# Shaping a minibinder for a Bacillus DUF3889 protein

How can one small protein complement a surface that mixes charged side chains, aromatic rings and greasy patches? Charges need partners to repay the water they shed, while nonpolar groups need a close fit. That is the problem posed by this site, formed from helices, strands and loops of a DUF3889 domain-containing protein from an unclassified Bacillus.

The target sequence, possibly a single domain of the protein: MARNVEYEQRPAPAYAKWGRIAMQETKRKYPNAQIVDYLHVGRKENPKTTTETFKLWLKQAGREFGVYVTIKFDTKTEKLLQLTIKETNR

The starting binder, 87 residues long: MISLVELLEELIRKEDASALDEFIERYEGMGEIKSGFDAVIENNKDVLSKEVRERFTKLMRKAKSIEEAKKILIRLGELVIFKKELQ

Predicted complex (target, then binder):
């Protein structure tokens, strides 16, 4: 297999910082739930603001459900502008 | 010399999600990826319930490409790191 990796000066994926925050805020909102799955859904980057979206799957008292965590932040400064958590039926 | 599996576990222990992702992206074989996956499952049962371990094992079993398998290992490793941080 030909070499296909050139990682000399790649910035670390910024979503990991936000994934940690998504987990923390979800645990804060649902302190009695177990987070059983995690998915970085995607990133939408614009010059002024960036949005990171995560899906977390929770289990609480035999009930399983998902949440979408959407984090909007200033693209240049990474200042948090908005964080929302929306339940799904999954 | 540290093996690939040992380095993966060190990055998880250090809770360095960014370094973890970048390291996994450099894997070149399905065997390496699956070996790392099995190690993470086995060595982190303190934060991975049986349900979570079975869920990820099913996902990895169904993976049909190196790229898909890398994404699954990244998801698992990040989940482990984040759960350790919540303790």
């Amino acid at each position: 297999m030909a070499r296909n990796v050139e990682y000399e000066q790649r910035p670390a994926p910024a979503y990991a910082k936000w994934g940690r925050i998504a987990m923390q805020e979800t645990k804060r909102k649902y302190p009695n739930a177990q987070i059983v799955d995690y998915l970085h859904v995607g990133r939408k980057e614009n010059p002024k603001t960036t949005t990171e979206t995560f899906k977390l799957w929770l289990k609480q008292a035999g009930r399983e459900f998902g949440v979408y965590v959407t984090i909007k932040f200033d693209t240049k400064t990474e200042k948090l502008l908005q964080l929302t958590i929306k339940e799904t039926n999954r | 010399m540290i093996s690939l599996v040992e380095l993966l576990e060190e990055l998880i222990r250090k809770e360095d999600a960014s370094a973890l992702d970048e390291f996994i992206e450099r894997y070149e074989g399905m065997g390496e990826i699956k070996s790392g996956f099995d190690a993470v499952i086995e060595n982190n049962k303190d934060v991975l319930s049986k349900e979570v371990r079975e869920r990820f094992t099913k996902l990895m079993r169904k993976a049909k490409s190196i790229e898909e398998a890398k994404k699954i290992l990244i998801r698992l490793g990040e989940l482990v790191i984040f759960k350790k941080e919540l303790q």

All structures and outcomes here are computed, not measured, and changes in binding reflect how a structure prediction model judges each variant's interface. Each variant is compared with the template, the best design so far. Target residues are always marked as such; all others are the binder's.

## Glu28 to Pro, Arg55 to Gln, Arg75 to Lys

Q: What follows when a loop gains a proline and helices 4 and 5 each give up an arginine?

A: The variant is far from settled in its placement and is less likely to bind, by the model. In the template, Arg55 and Arg75 both form salt bridges with target Asp37, while Glu28 has no lasting contact. Glutamine lacks the charge and lysine the broad hydrogen-bonding tip, so weaker pairing is plausible, though the proline could also matter.

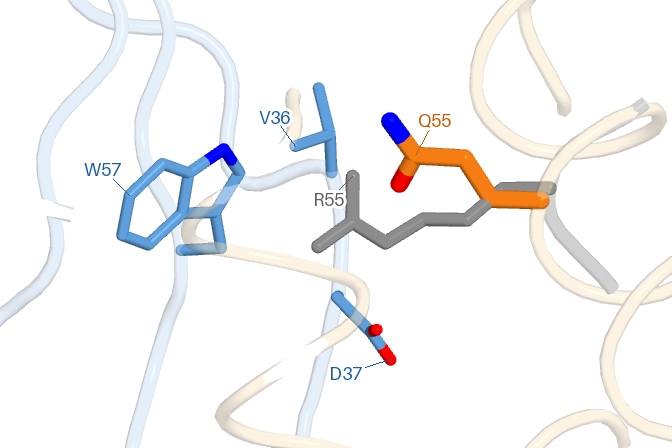
Arg55 to Gln, overlaid on the template's pose near target Val36, Asp37 and Trp57, with the old side chain gray, the new one orange and target residues blue. Throughout, dashed lines are the polar contacts of just the one model drawn; the discussion ignores those that don't recur across predictions.

## Glu51 to Asp, Val52 to Ser, Glu78 to Phe

Q: How do smaller side chains in helix 4 combine with a ring in helix 5?

A: By the model, binding becomes far more likely, and this variant is the new template. Asp51 keeps the salt bridge to target Lys59 and, in this pose, avoids the like charge of target Glu64. Ser52 adds a hydrogen bond to the backbone of target Val36. Phe78 trades a hydrogen bond to target Tyr38 for packing against both target Tyr15 and Tyr38. The binder also shifts, pairing Glu22 with target Arg10, so no single replacement can take the credit.

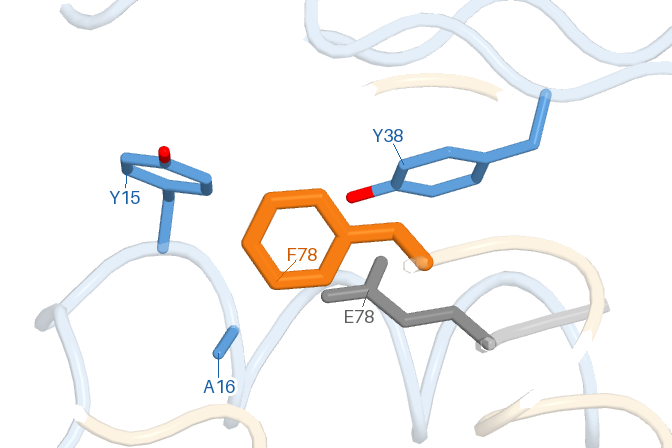
Glu78 to Phe, beside target Tyr15, Ala16 and Tyr38.

## Lys14 to Glu

Q: Does reversing a charge in helix 1 matter?

A: The modelled chance of binding is about the same, so the template stays. Neither side chain holds a contact with the target. The pose moves and Glu22 loses its salt bridge to target Arg10, suggesting that this pair is dispensable.

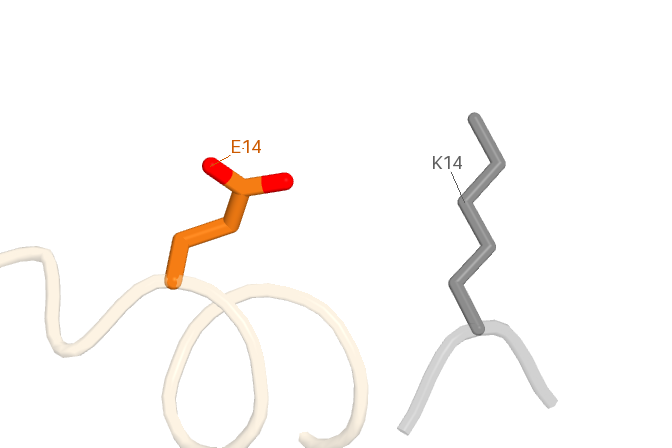
Lys14 to Glu, with the old binder overlaid on the new pose and no target residue near enough to draw.

## Asp21 to Phe

Q: What does an aromatic ring do in helix 2?

A: The variant is about as likely to bind, by the model, and is not kept. Asp21 only grazes target Pro13 and Tyr15, whereas Phe21 rests against that proline. Elsewhere, Asp51 gains contact with target Val36 and Leu79 loses it with target Tyr38, so gains and losses may cancel.

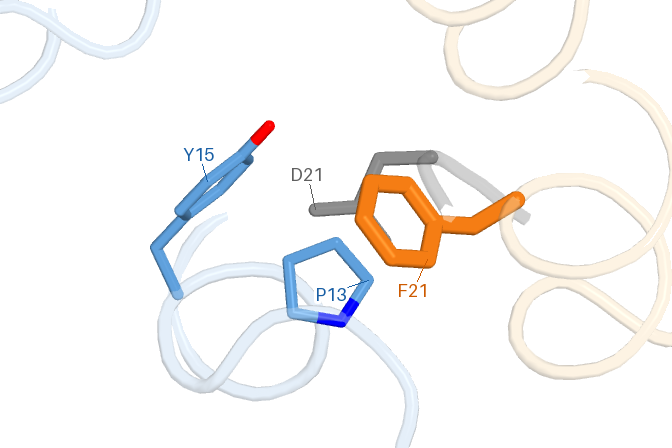
Asp21 to Phe, near target Pro13 and Tyr15.

## Ile2 to Lys

Q: And a positive charge near the start of the chain?

A: The model sees essentially no change in the likelihood of binding, and the template stands. Neither residue at this loop position engages the target steadily, which probably explains the indifference.

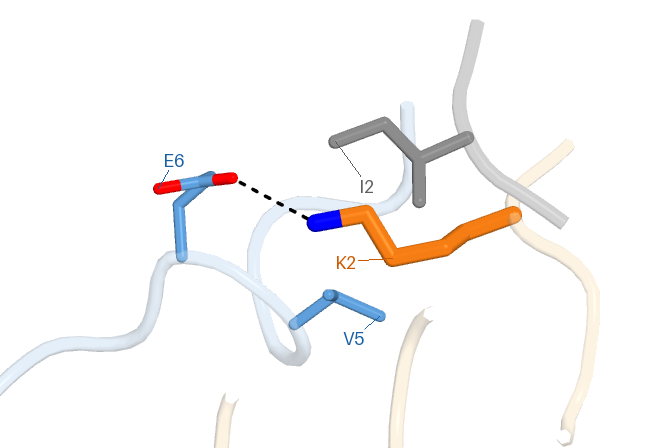
Ile2 to Lys, with the old binder overlaid on the new pose, near target Val5 and Glu6.

## Asp21 to Ile, Tyr27 to Asp, Ser52 to Gly

Q: How does the binder take replacements in helix 2, a loop and helix 4 together?

A: It is far less likely to bind, by the model. Gly52 only brushes target Val36, losing the serine's packing and hydrogen bond, and glycine may also loosen the helix. In the shifted pose Ile21 meets target Arg10, which Glu22 releases. Position 27 stays out of contact, although losing its ring could affect the fold.

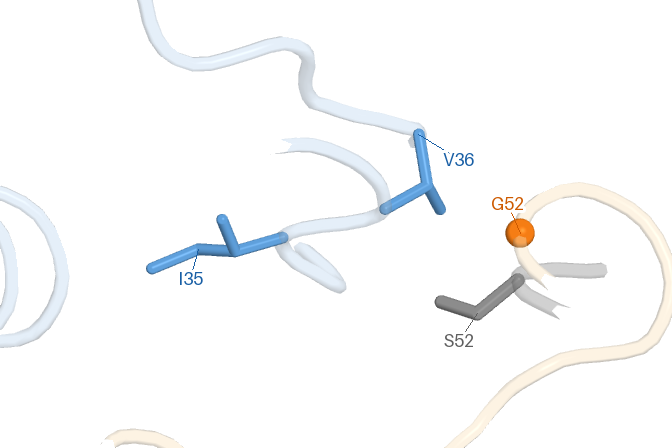
Ser52 to Gly, beside target Ile35 and Val36.

## Asp16 to Phe, Arg75 to Glu

Q: What comes of a ring in a loop and a reversed charge in helix 5?

A: Predicted binding becomes far less likely, and the model finds no reliable placement. Asp16 only skims target Tyr7 in the template, but Arg75 pairs with target Asp37 and lies against target Leu39. Glutamate there would set acid against acid, the likelier cause of the loss.

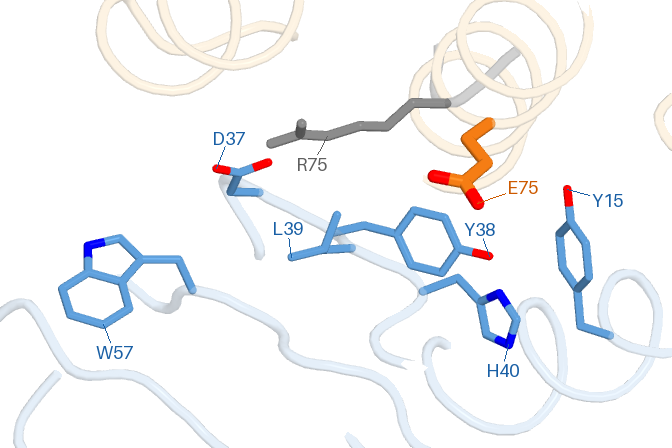
Arg75 to Glu, among target Asp37, Tyr38 and Leu39.

## Glu22 to Asp, Arg55 to Tyr, Leu79 to Met

Q: Can these helical positions take a shorter acid, a ring and a more flexible chain?

A: This combination is far less likely to bind, by the model, and its pose is uncertain. Tyrosine cannot reproduce the salt bridge from Arg55 to target Asp37, and may fit differently against target Trp57. Met79 could also disturb the leucine's packing on target Asp37 and Tyr38. Shortening Glu22 seems a weaker suspect, since its salt bridge has already vanished once without cost.

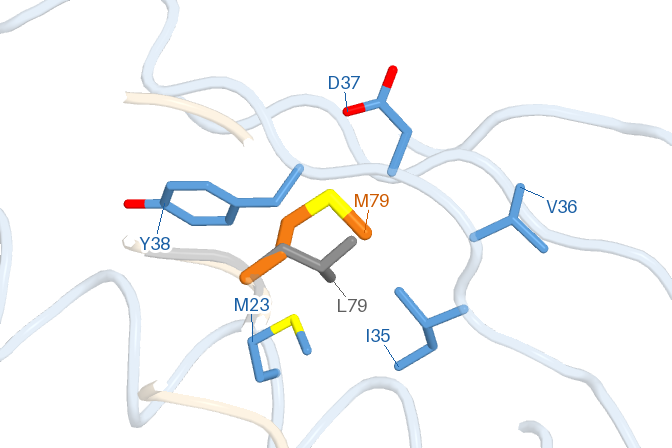
Leu79 to Met, overlaid on the template's pose near target Met23, Asp37 and Tyr38.

## Leu11 to Ala, Arg75 to Gln, Lys83 to Met

Q: What if helix 1 loses some bulk and helix 5 some positive charge?

A: The modelled likelihood of binding falls sharply. Gln75 still touches target Leu39 but forms no salt bridge with target Asp37. Met83 keeps contact with target Met23 but lacks the lysine's hydrogen bond to the backbone of target Ile35. Ala11 no longer reaches target Tyr7, and Phe82 and Leu86 lose some packing as the pose shifts. Preserving bulk in helix 5 appears insufficient without the polar tips.

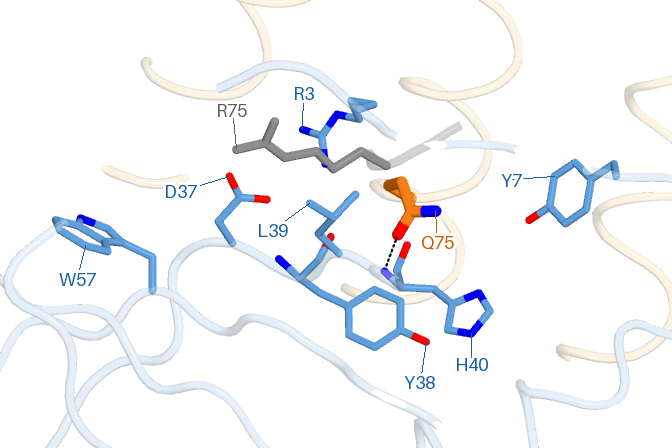
Arg75 to Gln, near target Asp37, Tyr38 and Leu39.

## Ser18 to Glu

Q: What does a longer, acidic side chain do in helix 2?

A: It makes the variant more likely to bind, by the model, and is carried forward. Ser18 touches target Ala12, whereas Glu18 lies along target Pro13 and Ala16 and forms a salt bridge with target Arg20. This lone replacement probably succeeds by combining reach with a complementary charge.

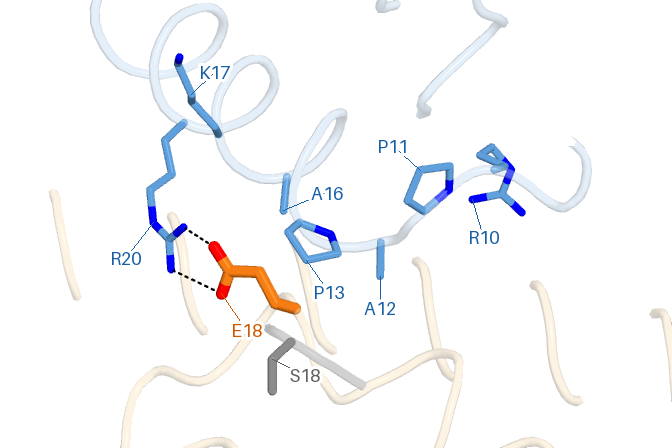
Ser18 to Glu, near target Pro13, Ala16 and Arg20.

## Glu15 to Gly, Ala19 to Leu, Leu59 to Arg

Q: How do a loop glycine, a helix 2 leucine and a helix 4 arginine fare together?

A: The model rates binding more likely, and all three enter the template. Leu59 hardly reaches target Asp37, but Arg59 forms a salt bridge with it. Gly15 retains a hydrogen bond to target Arg20, made through the binder's backbone, and Leu19 has no steady target contact. The new charge pair is the most evident explanation, even though Ser49 loses a hydrogen bond to target Gln34.

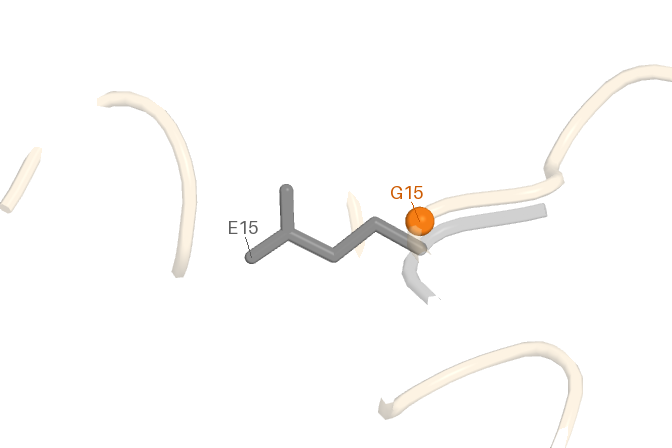
Glu15 to Gly, with no target residue close enough to draw.

## Phe78 to Trp

Q: What happens when this ring in helix 5 grows?

A: The variant is less likely to bind, by the model, so phenylalanine stays. Trp78 keeps the packing on target Tyr15 and Tyr38 and also reaches target Ala16. The contacts do not explain the decline, though the larger ring may fit awkwardly.

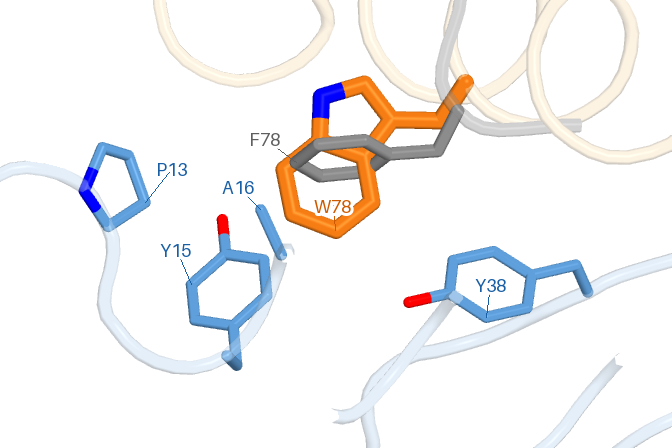
Phe78 to Trp, beside target Tyr15, Ala16 and Tyr38.

## Phe78 to Glu, Leu79 to Phe

Q: What if the ring moves one position along and glutamate returns?

A: Binding is more likely, by the model, and both replacements are kept. Leu79 touches only target Asp37 in the template, while Phe79 spreads across target Met23, Ile35, Val36, Asp37 and Tyr38. Glu78 hydrogen-bonds to target Tyr15 and Tyr38, whose hydroxyl groups suit an acid. The ring seems better housed at 79, though neither replacement is tested alone. Position 78 evidently need not be aromatic.

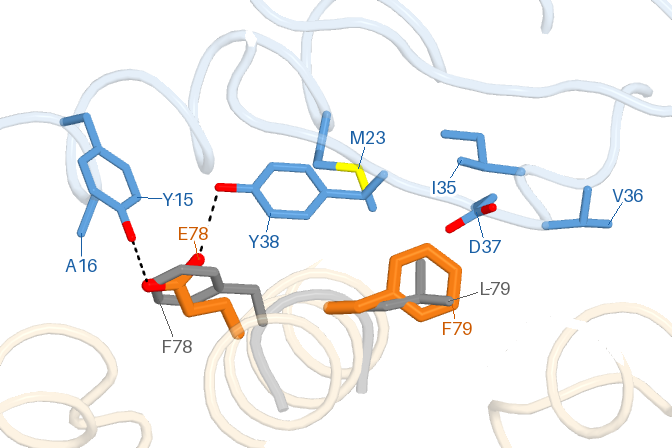
Leu79 to Phe and Phe78 to Glu, near target Tyr15, Met23, Ile35 and Tyr38.

## Glu18 to Leu, Ser49 to His, Arg59 to Asn

Q: What results from removing charges in helices 2 and 4 while adding a loop histidine?

A: The variant is less likely to bind, by the model, and is set aside. Leu18 sits against target Ala12 and Pro13 but cannot pair with target Arg20, and Asn59 loses contact with target Asp37. His49 gains packing on target Gln34, which apparently does not repay the lost salt bridges.

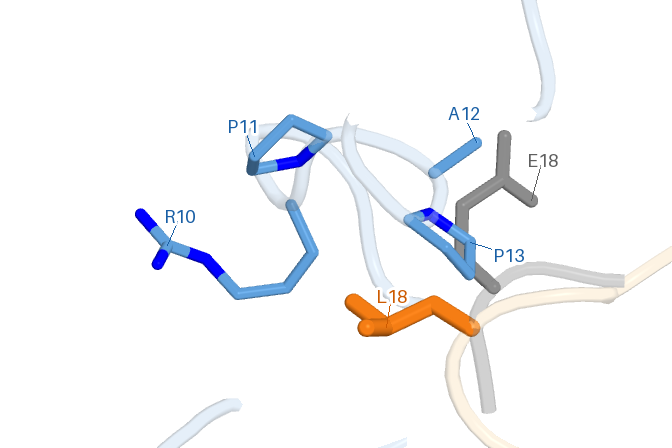
Glu18 to Leu, with the old binder overlaid on the new pose, near target Ala12 and Pro13.

## Glu18 to Ser, Phe79 to Gln, Glu85 to Gln

Q: How do neutral, polar side chains perform at these helical positions?

A: By the model, the variant is far less likely to bind, and no dependable pose emerges. In the template, Glu18 and Glu85 both pair with target Arg20, and both charges are now gone. Gln79 also puts an amide where a ring covers target Met23 and Ile35. Either loss could contribute.

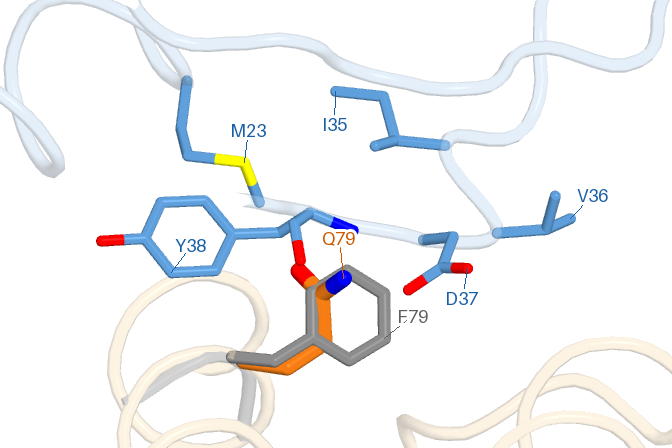
Phe79 to Gln, overlaid on the template's pose near target Met23, Ile35 and Tyr38.

## Glu18 to Val, Arg75 to His, Lys83 to Arg

Q: What comes of valine in helix 2, with histidine and arginine in helix 5?

A: The chance of binding drops steeply, by the model, and the template stays. Val18 loses touch with the target. His75 packs against target Tyr38, Leu39 and His40, but lacks the salt bridge to target Asp37 and the hydrogen bond to the backbone of target Tyr38. Arg83, though still positive, loses the hydrogen bond to the backbone of target Ile35. Added packing elsewhere seems unable to compensate.

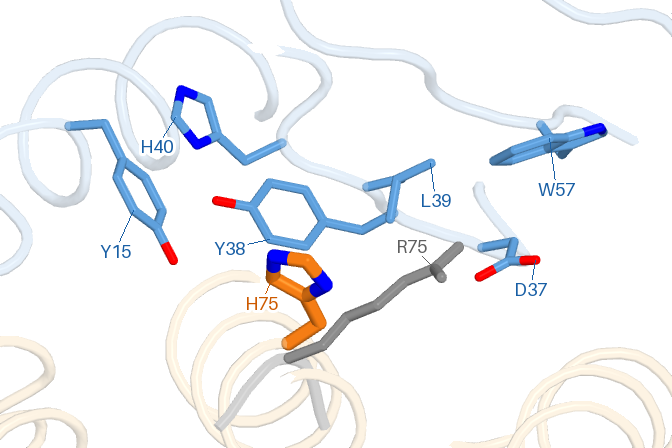
Arg75 to His, near target Asp37, Tyr38, Leu39 and His40.

## The resulting design

The best design overall is the template established by Phe78 to Glu with Leu79 to Phe. It has a confidently predicted interface and is far more likely to bind than the start, by the model. It carries Gly15, Glu18, Leu19, Asp51, Ser52, Arg59 and Phe79, with position 78 back at glutamate.

Its sequence: MISLVELLEELIRKGDAELLDEFIERYEGMGEIKSGFDAVIENNKDVLSKDSRERFTKRMRKAKSIEEAKKILIRLGEFVIFKKELQ

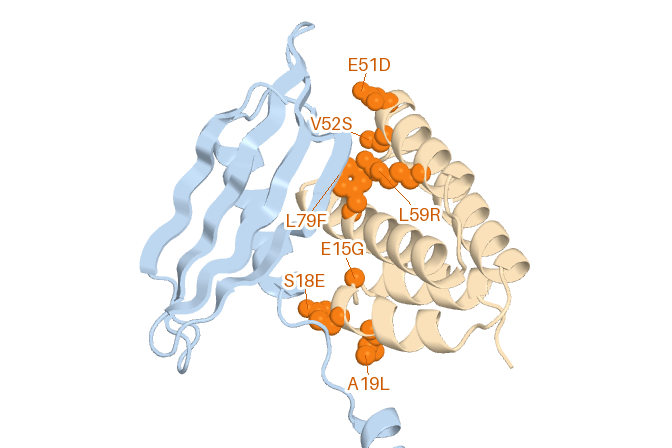
The final complex, with the target pale blue, the binder pale orange and side chains that differ from the start as orange spheres.

## What this target wants

The predictions favor arginines at 55, 59 and 75 around target Asp37, and glutamates at 18 and 85 facing target Arg20. Of these, only Glu18 is tested alone, but every variant that replaces Arg55 or Arg75 fares worse.

Helix 5 supplies the main packing: Phe79 against target Met23 and the strand from Ile35 to Tyr38, with Phe82 and Leu86 along the target helix bearing Met23. Polar groups complete the modelled fit. Ser52 and Lys83 hydrogen-bond to the target's backbone, Glu78 meets its tyrosines, and Asp51 pairs with target Lys59, although it ends up near target Glu64 as well.

Positions 2, 14 and 21 tolerate the single replacements tried. The predictions argue against tryptophan at 78 and, less directly, against glycine at 52, glutamine at 79, and giving up a salt bridge to target Asp37 or Arg20 for packing alone.